Biochemist: The target is an AraC family transcriptional regulator from Bacillota.

Target sequence: MVAIFRISAEPLLFVHEMRGLGKKLSITMKGDVEMNYKIEKKEAFRIVGVKKHFDCNIEENFSEIPQFWTEVIQNGMMMEIGKMSDQDPYGILGASAGMNGKDFDYYIAAATGSPTPQNMTEYEVPQATWAIFQCIGPMPKAIQELQKRIITEWLPTSGYEYADAPDIEVYPAGDVTAQDYQCEVWLPVKKK

Starting minibinder sequence: QEEEEELEEILEELEEEARELKREMKEAKRRGNKPRYRYLLRYGIRLAQTLWLIELMLQSSFQ

Predicted starting complex, target first:
């Protein structure tokens, strides 16, 4: 059974993109490739899905976070969460919330205006300024490369630092193996 | 088959990045550089999140 690669069986219901017209920026990095992003202030918004609590332990996080995703996919919950997606940012979100240096909650969720189902939980993502990076290409390579460039090239030279809000990744409905698959990496930022 | 080899290479690259990240976090902690430590920690969580895509795709490629 090919469940997650076949999210495209419900493709257009999850993709309703009316993204904000935030200021778009380009930065030239060492080499020829530009990094496309925008800086956008967003009001607080609700996400609804499932969560799991983790300690800030990199070895455990590398084992347990992927396992959490696998469980959510295999038990059918990812499809149910995907059906909840009806507001920007559209798609399935991975969000690490409540970072305090000791522990955090990790959410697999959707942004929604709909009531929270009994088998799900909700979280209010606070008002924040976001650096929103466009990621284009087949997963996982595209997002791996983008995240490395954000950390090693963009953030150190940007004049921004992390703000106190979740880290978010946005996976719209679609074929994650496609050369033209698009997703987003959201960093909460503030000027230094 | 070619996709499987590429996924395994990406997994190896991610594992190497995780090892380097752990070294950098240990150094940041040793120096008392709390902003850098928290920065690296958030990056590590993003890397861990990415691993589920590799696992999913490797499972699917056996079909």
């Amino acid at each position: 059974m090919v469940a997650i690669f076949r999210i495209s069986a419900e493709p257009l219901l999850f993709v309703h993109e009316m993204r904000g017209l935030g200021k778009k920026l380009s930065i030239t990095m060492k080499g020829d490739v530009e990094m496309n992003y925008k800086i956008e202030k967003k009001e607080a918004f609700r996400i609804v899905g499932v969560k799991k609590h983790f300690d800030c332990n990199i070895e455990e996080n590398f084992s347990e976070i992927p396992q959490f995703w696998t469980e959510v996919i295999q038990n059918g919950m990812m499809m149910e969460i995907g059906k909840m997606s009806d507001q920007d940012p559209y798609g399935i979100l991975g969000a690490s919330a409540g970072m305090n240096g000791k522990d955090f909650d990790y959410y697999i969720a959707a942004a929604t205006g709909s009531p929270t189902p009994q088998n799900m939980t909700e979280y209010e993502v606070p008002q924040a300024t976001w650096a929103i990076f466009q990621c284009i290409g087949p997963m996982p390579k595209a997002i791996q490369e983008l995240q490395k460039r954000i950390i090693t090239e963009w953030l150190p030279t940007s004049g921004y630092e992390y703000a106190d809000a979740p880290d978010i990744e946005v996976y719209p409905a679609g074929d994650v193996t496609a050369q033209d698959y698009q997703c987003e990496v959201w960093l909460p930022v503030k000027k230094k | 088959q070619e996709e499987e080899e590429e996924l395994e290479e990406i997994l190896e690259e991610l594992e190497e990045e995780a090892r380097e990240l752990k070294r950098e976090m240990k150094e940041a902690k040793r120096r008392g550089n709390k902003p850098r430590y928290r920065y690296l920690l958030r990056y590590g969580i993003r890397l861990a999140q990415t691993l589920w895509l590799i696992e999913l795709m490797l499972q699917s490629s056996f079909q």

Structural biologist: All the structures and outcomes here are computational predictions, not measurements.

Biochemist: How does L41->Y/Q49->R affect the binder's binding strength?

Structural biologist: Predicted binding strength decreases sharply. On the binder's second helix, L41 rests against target C56 and M99, while Q49 touches target W69 and hydrogen-bonds to Y106 and E169. The variant cannot be placed reliably on the target. The larger side chains may not fit, but neither can be blamed alone.

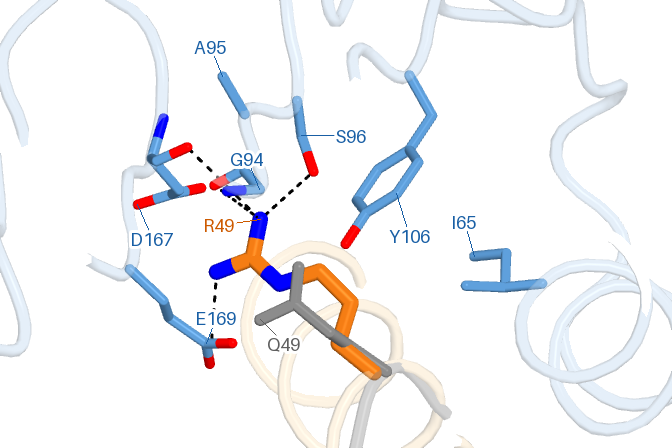
Q49->R near target Y106, D167 and E169, with the old side chain gray, the new one orange and target residues blue. The close-ups each come from a single predicted structure, whose polar contacts are dashed; the text goes by what most predictions agree on, which may be fewer bonds.

Biochemist: Quick check on T50->Y: gain, loss, or wash?

Structural biologist: A predicted loss. Binder T50 only grazes target P140, I143 and Q147. Tyrosine presses against target I143, Q144 and Q147, but binder E17 loses its salt bridge to target K148, so the ring may disturb the surrounding fit.

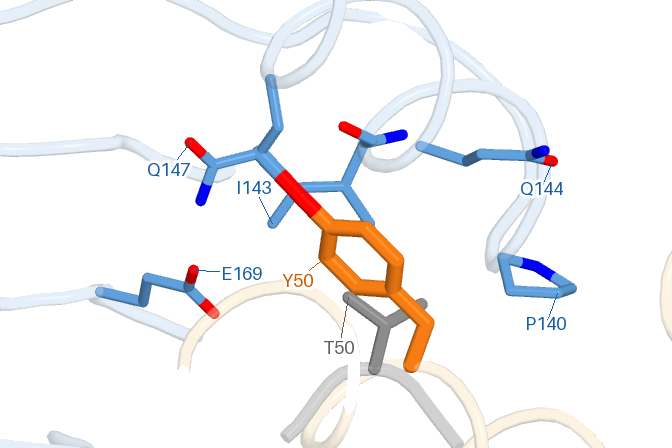
T50->Y beside target I143, Q144 and Q147.

Biochemist: Does L41->M retain, exceed, or fall short of the parent sequence's binding?

Structural biologist: It is predicted to retain it. Methionine, also hydrophobic, keeps leucine's contacts with target C56 and M99 and reaches G101 without evident benefit. Leucine stays.

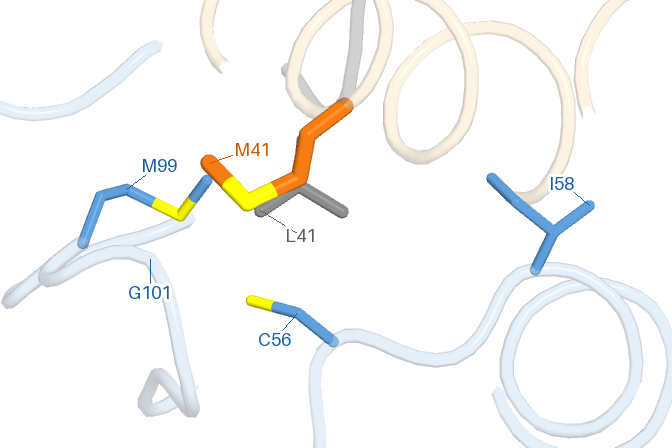
L41->M beside target C56, M99 and G101.

Biochemist: What is the impact of R42->F?

Structural biologist: Modelled binding weakens greatly. Binder R42, on the second helix, lies against target Y162, hydrogen-bonds to the A165 backbone and forms a salt bridge with D167. Phenylalanine can supply neither polar interaction, which may be why no dependable binding arrangement emerges.

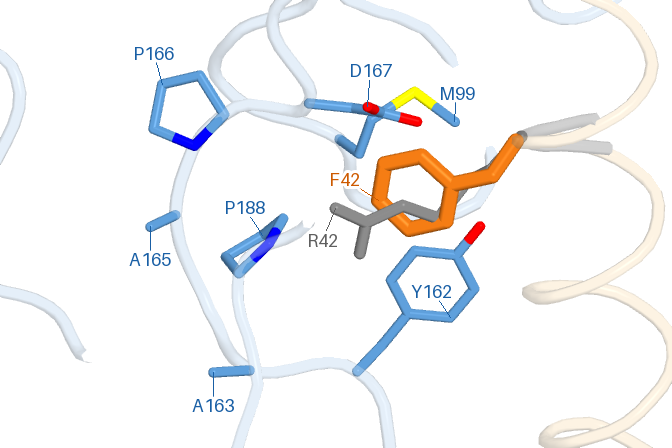
R42->F near target Y162, A165 and D167.

Biochemist: Is Q49->L a gain, a loss, or a wash?

Structural biologist: A large predicted loss, with the binder's placement uncertain. Leucine cannot make glutamine's hydrogen bonds to target Y106 and E169, and its forked tip may fit too poorly to compensate.

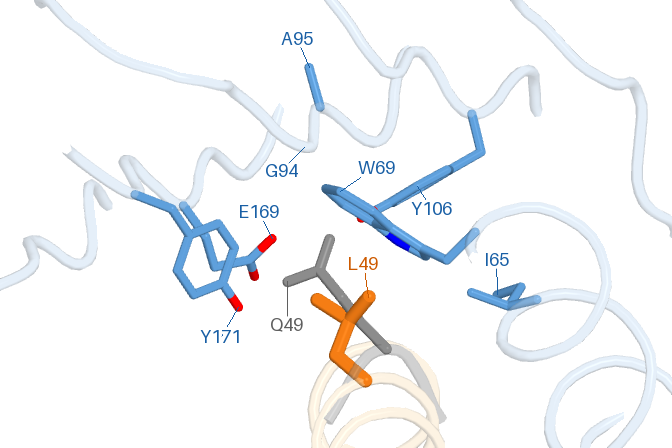
Q49->L among target W69, Y106 and E169.

Biochemist: Does Q49->V match, exceed, or fall short of the parent sequence?

Structural biologist: It far exceeds it in predicted binding and becomes the parent sequence. Valine also gives up those hydrogen bonds, but nestles against target W69, E169 and Y171. Binder I45 now reaches target Y106, and binder R46 gains hydrogen bonds to target Q147 and Y162, although binder Y39 loses one to the backbone of target I151. Since leucine fares badly, hydrophobicity alone cannot explain this. Valine's compact shape may let the helix settle better.

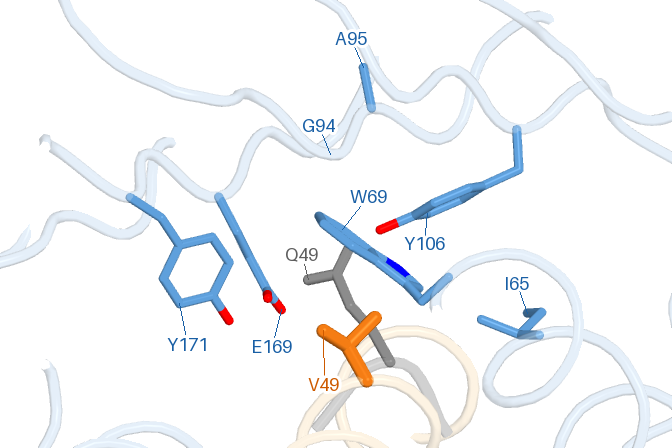
Q49->V among target W69, E169 and Y171.

Biochemist: What does R46->K do to binding strength?

Structural biologist: Computed binding drops steeply. Lysine preserves this second-helix position's salt bridge with target D167 but loses the hydrogen bonds to Q147 and Y162. Binder V49 and L53 also lose touch with target Y171. Charge seems insufficient without arginine's broad guanidinium group, which can engage several partners at once.

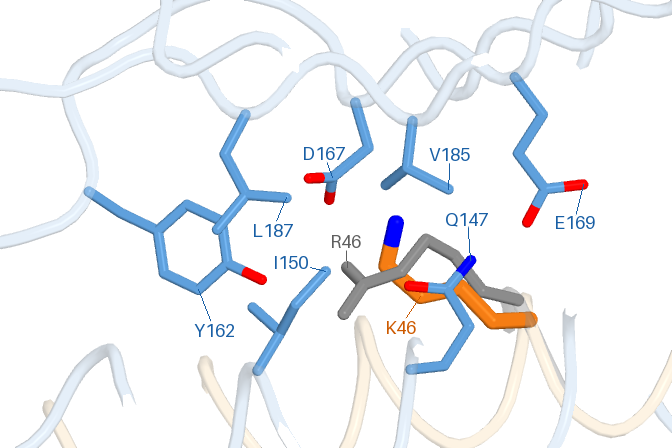
R46->K near target Q147, Y162 and D167.

Biochemist: And E13->T/E17->D: gain, loss, or wash?

Structural biologist: A predicted wash, so neither is kept. On the binder's first helix, position 13 only brushes target Q144 with either side chain. Aspartate at 17, shorter but still negative, maintains the salt bridge to target K148.

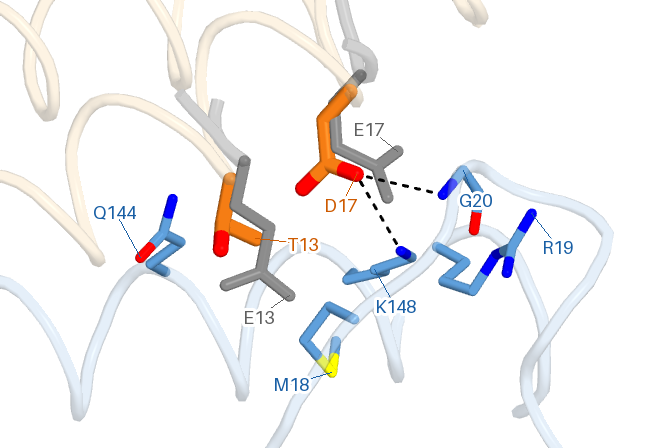
E13->T/E17->D near target Q144 and K148.

Biochemist: How does R46->M compare with the parent sequence?

Structural biologist: Its predicted binding falls far short. Methionine still touches target Q147 and E169, but the salt bridge and hydrogen bonds vanish and the binder shifts. Arginine's polar network probably helps hold the helix in position.

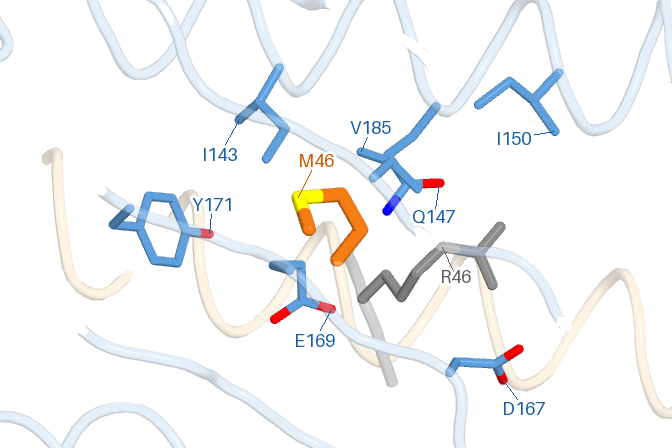
R46->M near target Q147, D167 and E169.

Biochemist: What effect does A48->V have?

Structural biologist: Expected binding strength decreases greatly. Binder A48 sits against target F62 and I65. Valine adds target P66, but binder I45, a helical turn away, trades target M99 and Y106 for N61. This spot seems too tight to take extra bulk without displacing neighbours.

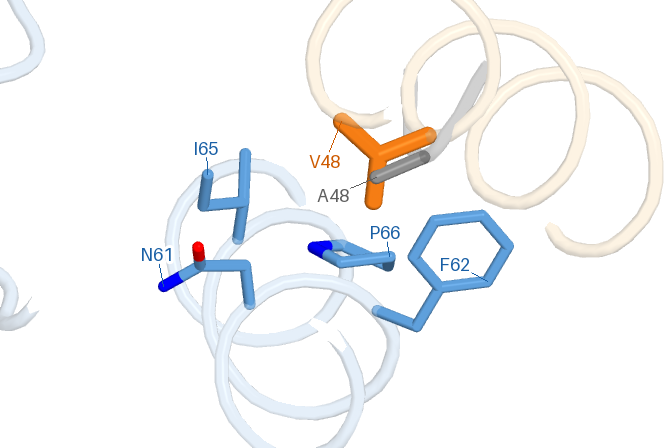
A48->V beside target F62, I65 and P66.

Biochemist: Gain, loss, or wash for E55->W?

Structural biologist: A wash in the predictions, and it is not kept. Binder E55, late in the second helix, merely skims target P66, and tryptophan finds no lasting contact. Its large ring apparently has nothing to engage.

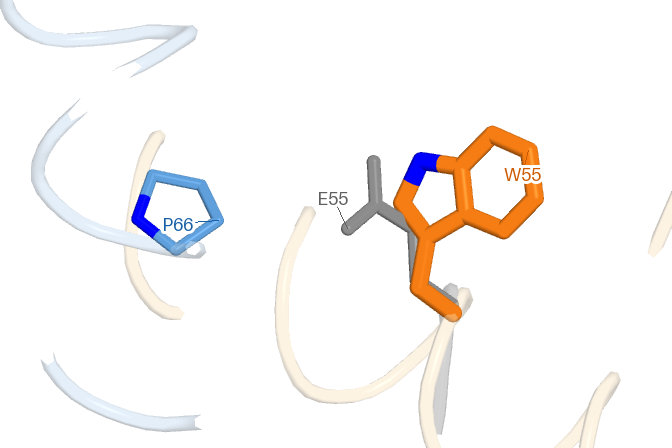
E55->W near target P66.

Biochemist: Does L47->P retain, exceed, or fall short of the parent sequence's binding?

Structural biologist: It is predicted to fall far short. Binder L47 leans on target F62, whereas the proline design has no trustworthy docked position. Proline lacks the backbone hydrogen needed for helical hydrogen bonding and probably distorts the second helix.

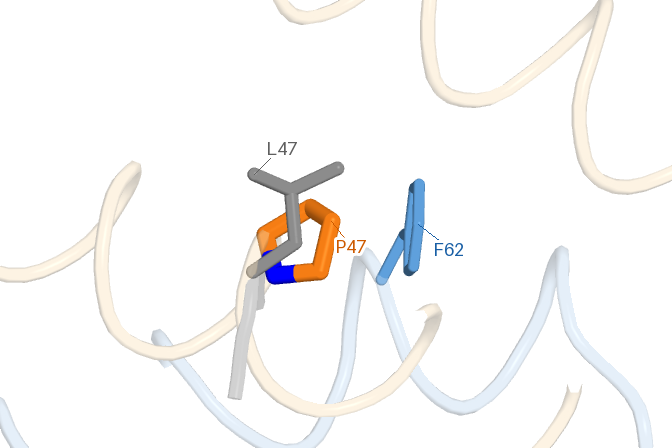
L47->P beside target F62.

Biochemist: How does I10->S change binding strength?

Structural biologist: Predicted binding increases, and serine joins V49 in the parent sequence. Binder I10, on the first helix, contacts target P140 and K141. Serine instead hydrogen-bonds with target Q144, including through a backbone interaction, while binder E13 gains a salt bridge to target K141. A small polar residue seems to suit this polar patch.

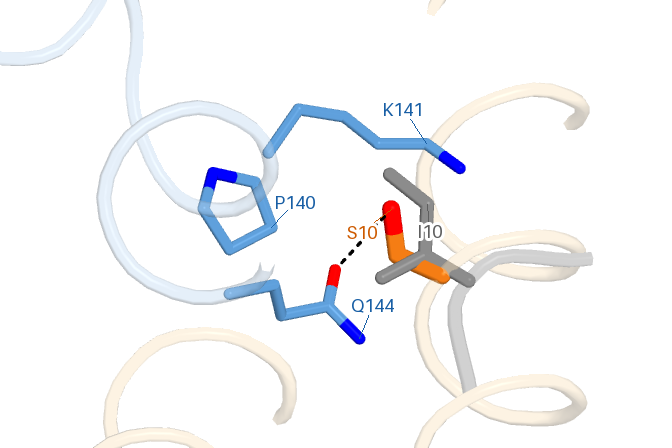
I10->S near target P140, K141 and Q144.

Biochemist: Quick check on E13->K/R42->M: gain, loss, or wash?

Structural biologist: A computed loss. Reversing the charge at binder position 13 removes that bridge to target K141. Methionine at 42 lies against target M99, Y162 and D167, but loses arginine's salt bridge to D167 and hydrogen bond to the A165 backbone. Either substitution could be responsible.

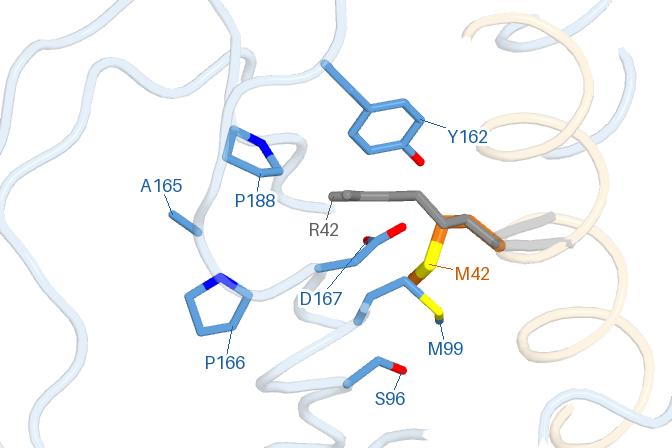
R42->M near target M99, Y162, A165 and D167.

Biochemist: Where does L41->W/L53->W stand against the parent sequence?

Structural biologist: It exceeds it in modelled binding, and both substitutions carry forward. Binder W41 keeps target C56 and M99 and adds G101, D103 and F104. Further along the helix, L53 contacts target Y171, whereas W53 also hydrogen-bonds to it and spreads across target F5, M139, P140, I143 and V176. The broad rings plausibly fill space that leucine leaves open, outweighing a lost salt bridge between binder E17 and target K148. Their separate contributions are unknown.

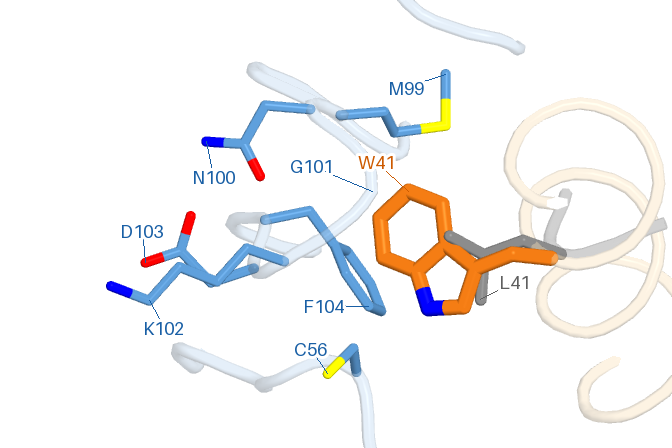
L41->W among target C56, M99, G101, D103 and F104.

Biochemist: What is the impact of E6->K/R46->I?

Structural biologist: Predicted binding decreases sharply. Binder position 6, on the first helix, has no stable target contact either way. Isoleucine at 46 touches target I143, Q147 and E169 but forfeits arginine's polar network, and binder S10 and R42 lose hydrogen bonds too. The other R46 replacements point to this substitution as the likelier cause, though this design does not isolate it.

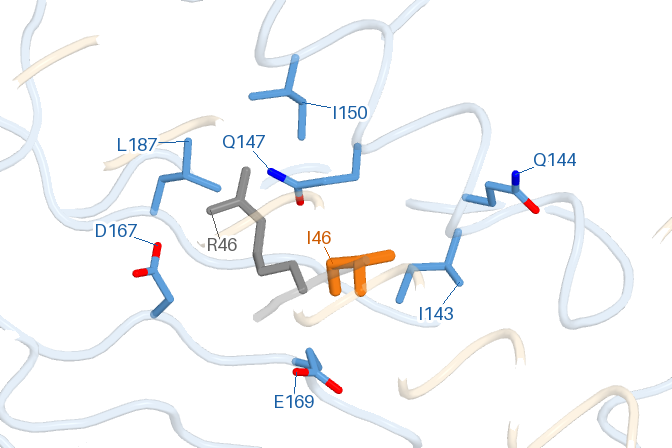
R46->I near target I143, Q147, D167 and E169.

Biochemist: Is E15->Y a gain, a loss, or a wash?

Structural biologist: A large predicted loss. Binder E15, on the first helix, has no persistent target contact. Tyrosine reaches target F62, as does binder L14, while binder K22 loses that contact and binder R46 loses target L187. These exchanges do not clearly explain so large a drop.

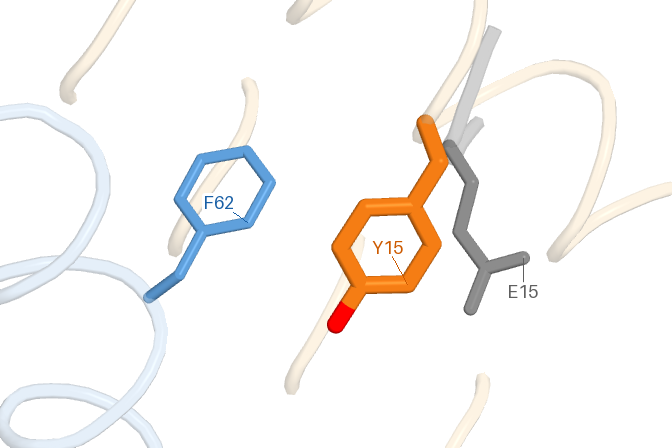
E15->Y beside target F62.

Biochemist: Which design comes out best overall?

Structural biologist: The one carrying I10->S/L41->W/Q49->V/L53->W. It is predicted to bind far better than the starting design, with a confidently modelled interface.

Final sequence: QEEEEELEESLEELEEEARELKREMKEAKRRGNKPRYRYLWRYGIRLAVTLWWIELMLQSSFQ

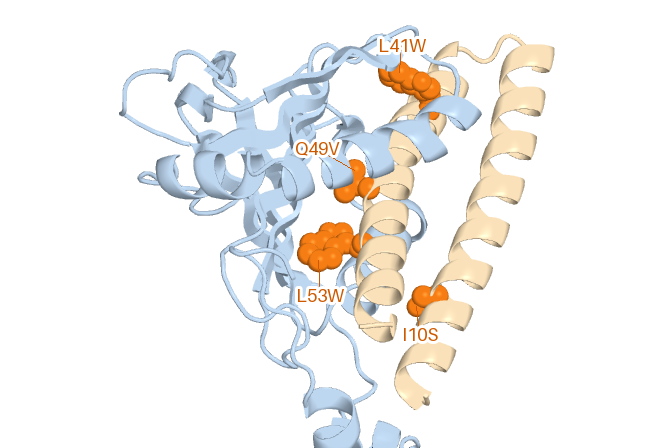
The final complex, with the target pale blue, the binder pale orange and side chains that differ from the start as orange spheres.

Biochemist: So what does this target want from a binder?

Structural biologist: The predictions favor an interface carried mainly by the binder's second helix. Arginines at 42 and 46 pair with target D167 and donate hydrogen bonds nearby. Compact residues suit the middle, with alanine at 48 against target F62 and I65, and valine at 49 against target Y106 and E169. On either side, tryptophans at 41 and 53 are favored as a pair, covering the patches around target M99 and Y171. On the first helix, serine at 10 offers hydrogen bonding to target Q144, while the substitutions tried together at 13 and 17, threonine and aspartate, are tolerated.

The predictions argue against replacing binder R46, even with lysine, and against phenylalanine at 42, proline at 47, valine at 48, leucine at 49, or tyrosine at 15 or 50. Added contact appears useful only where the side chain fits without unsettling the central interactions.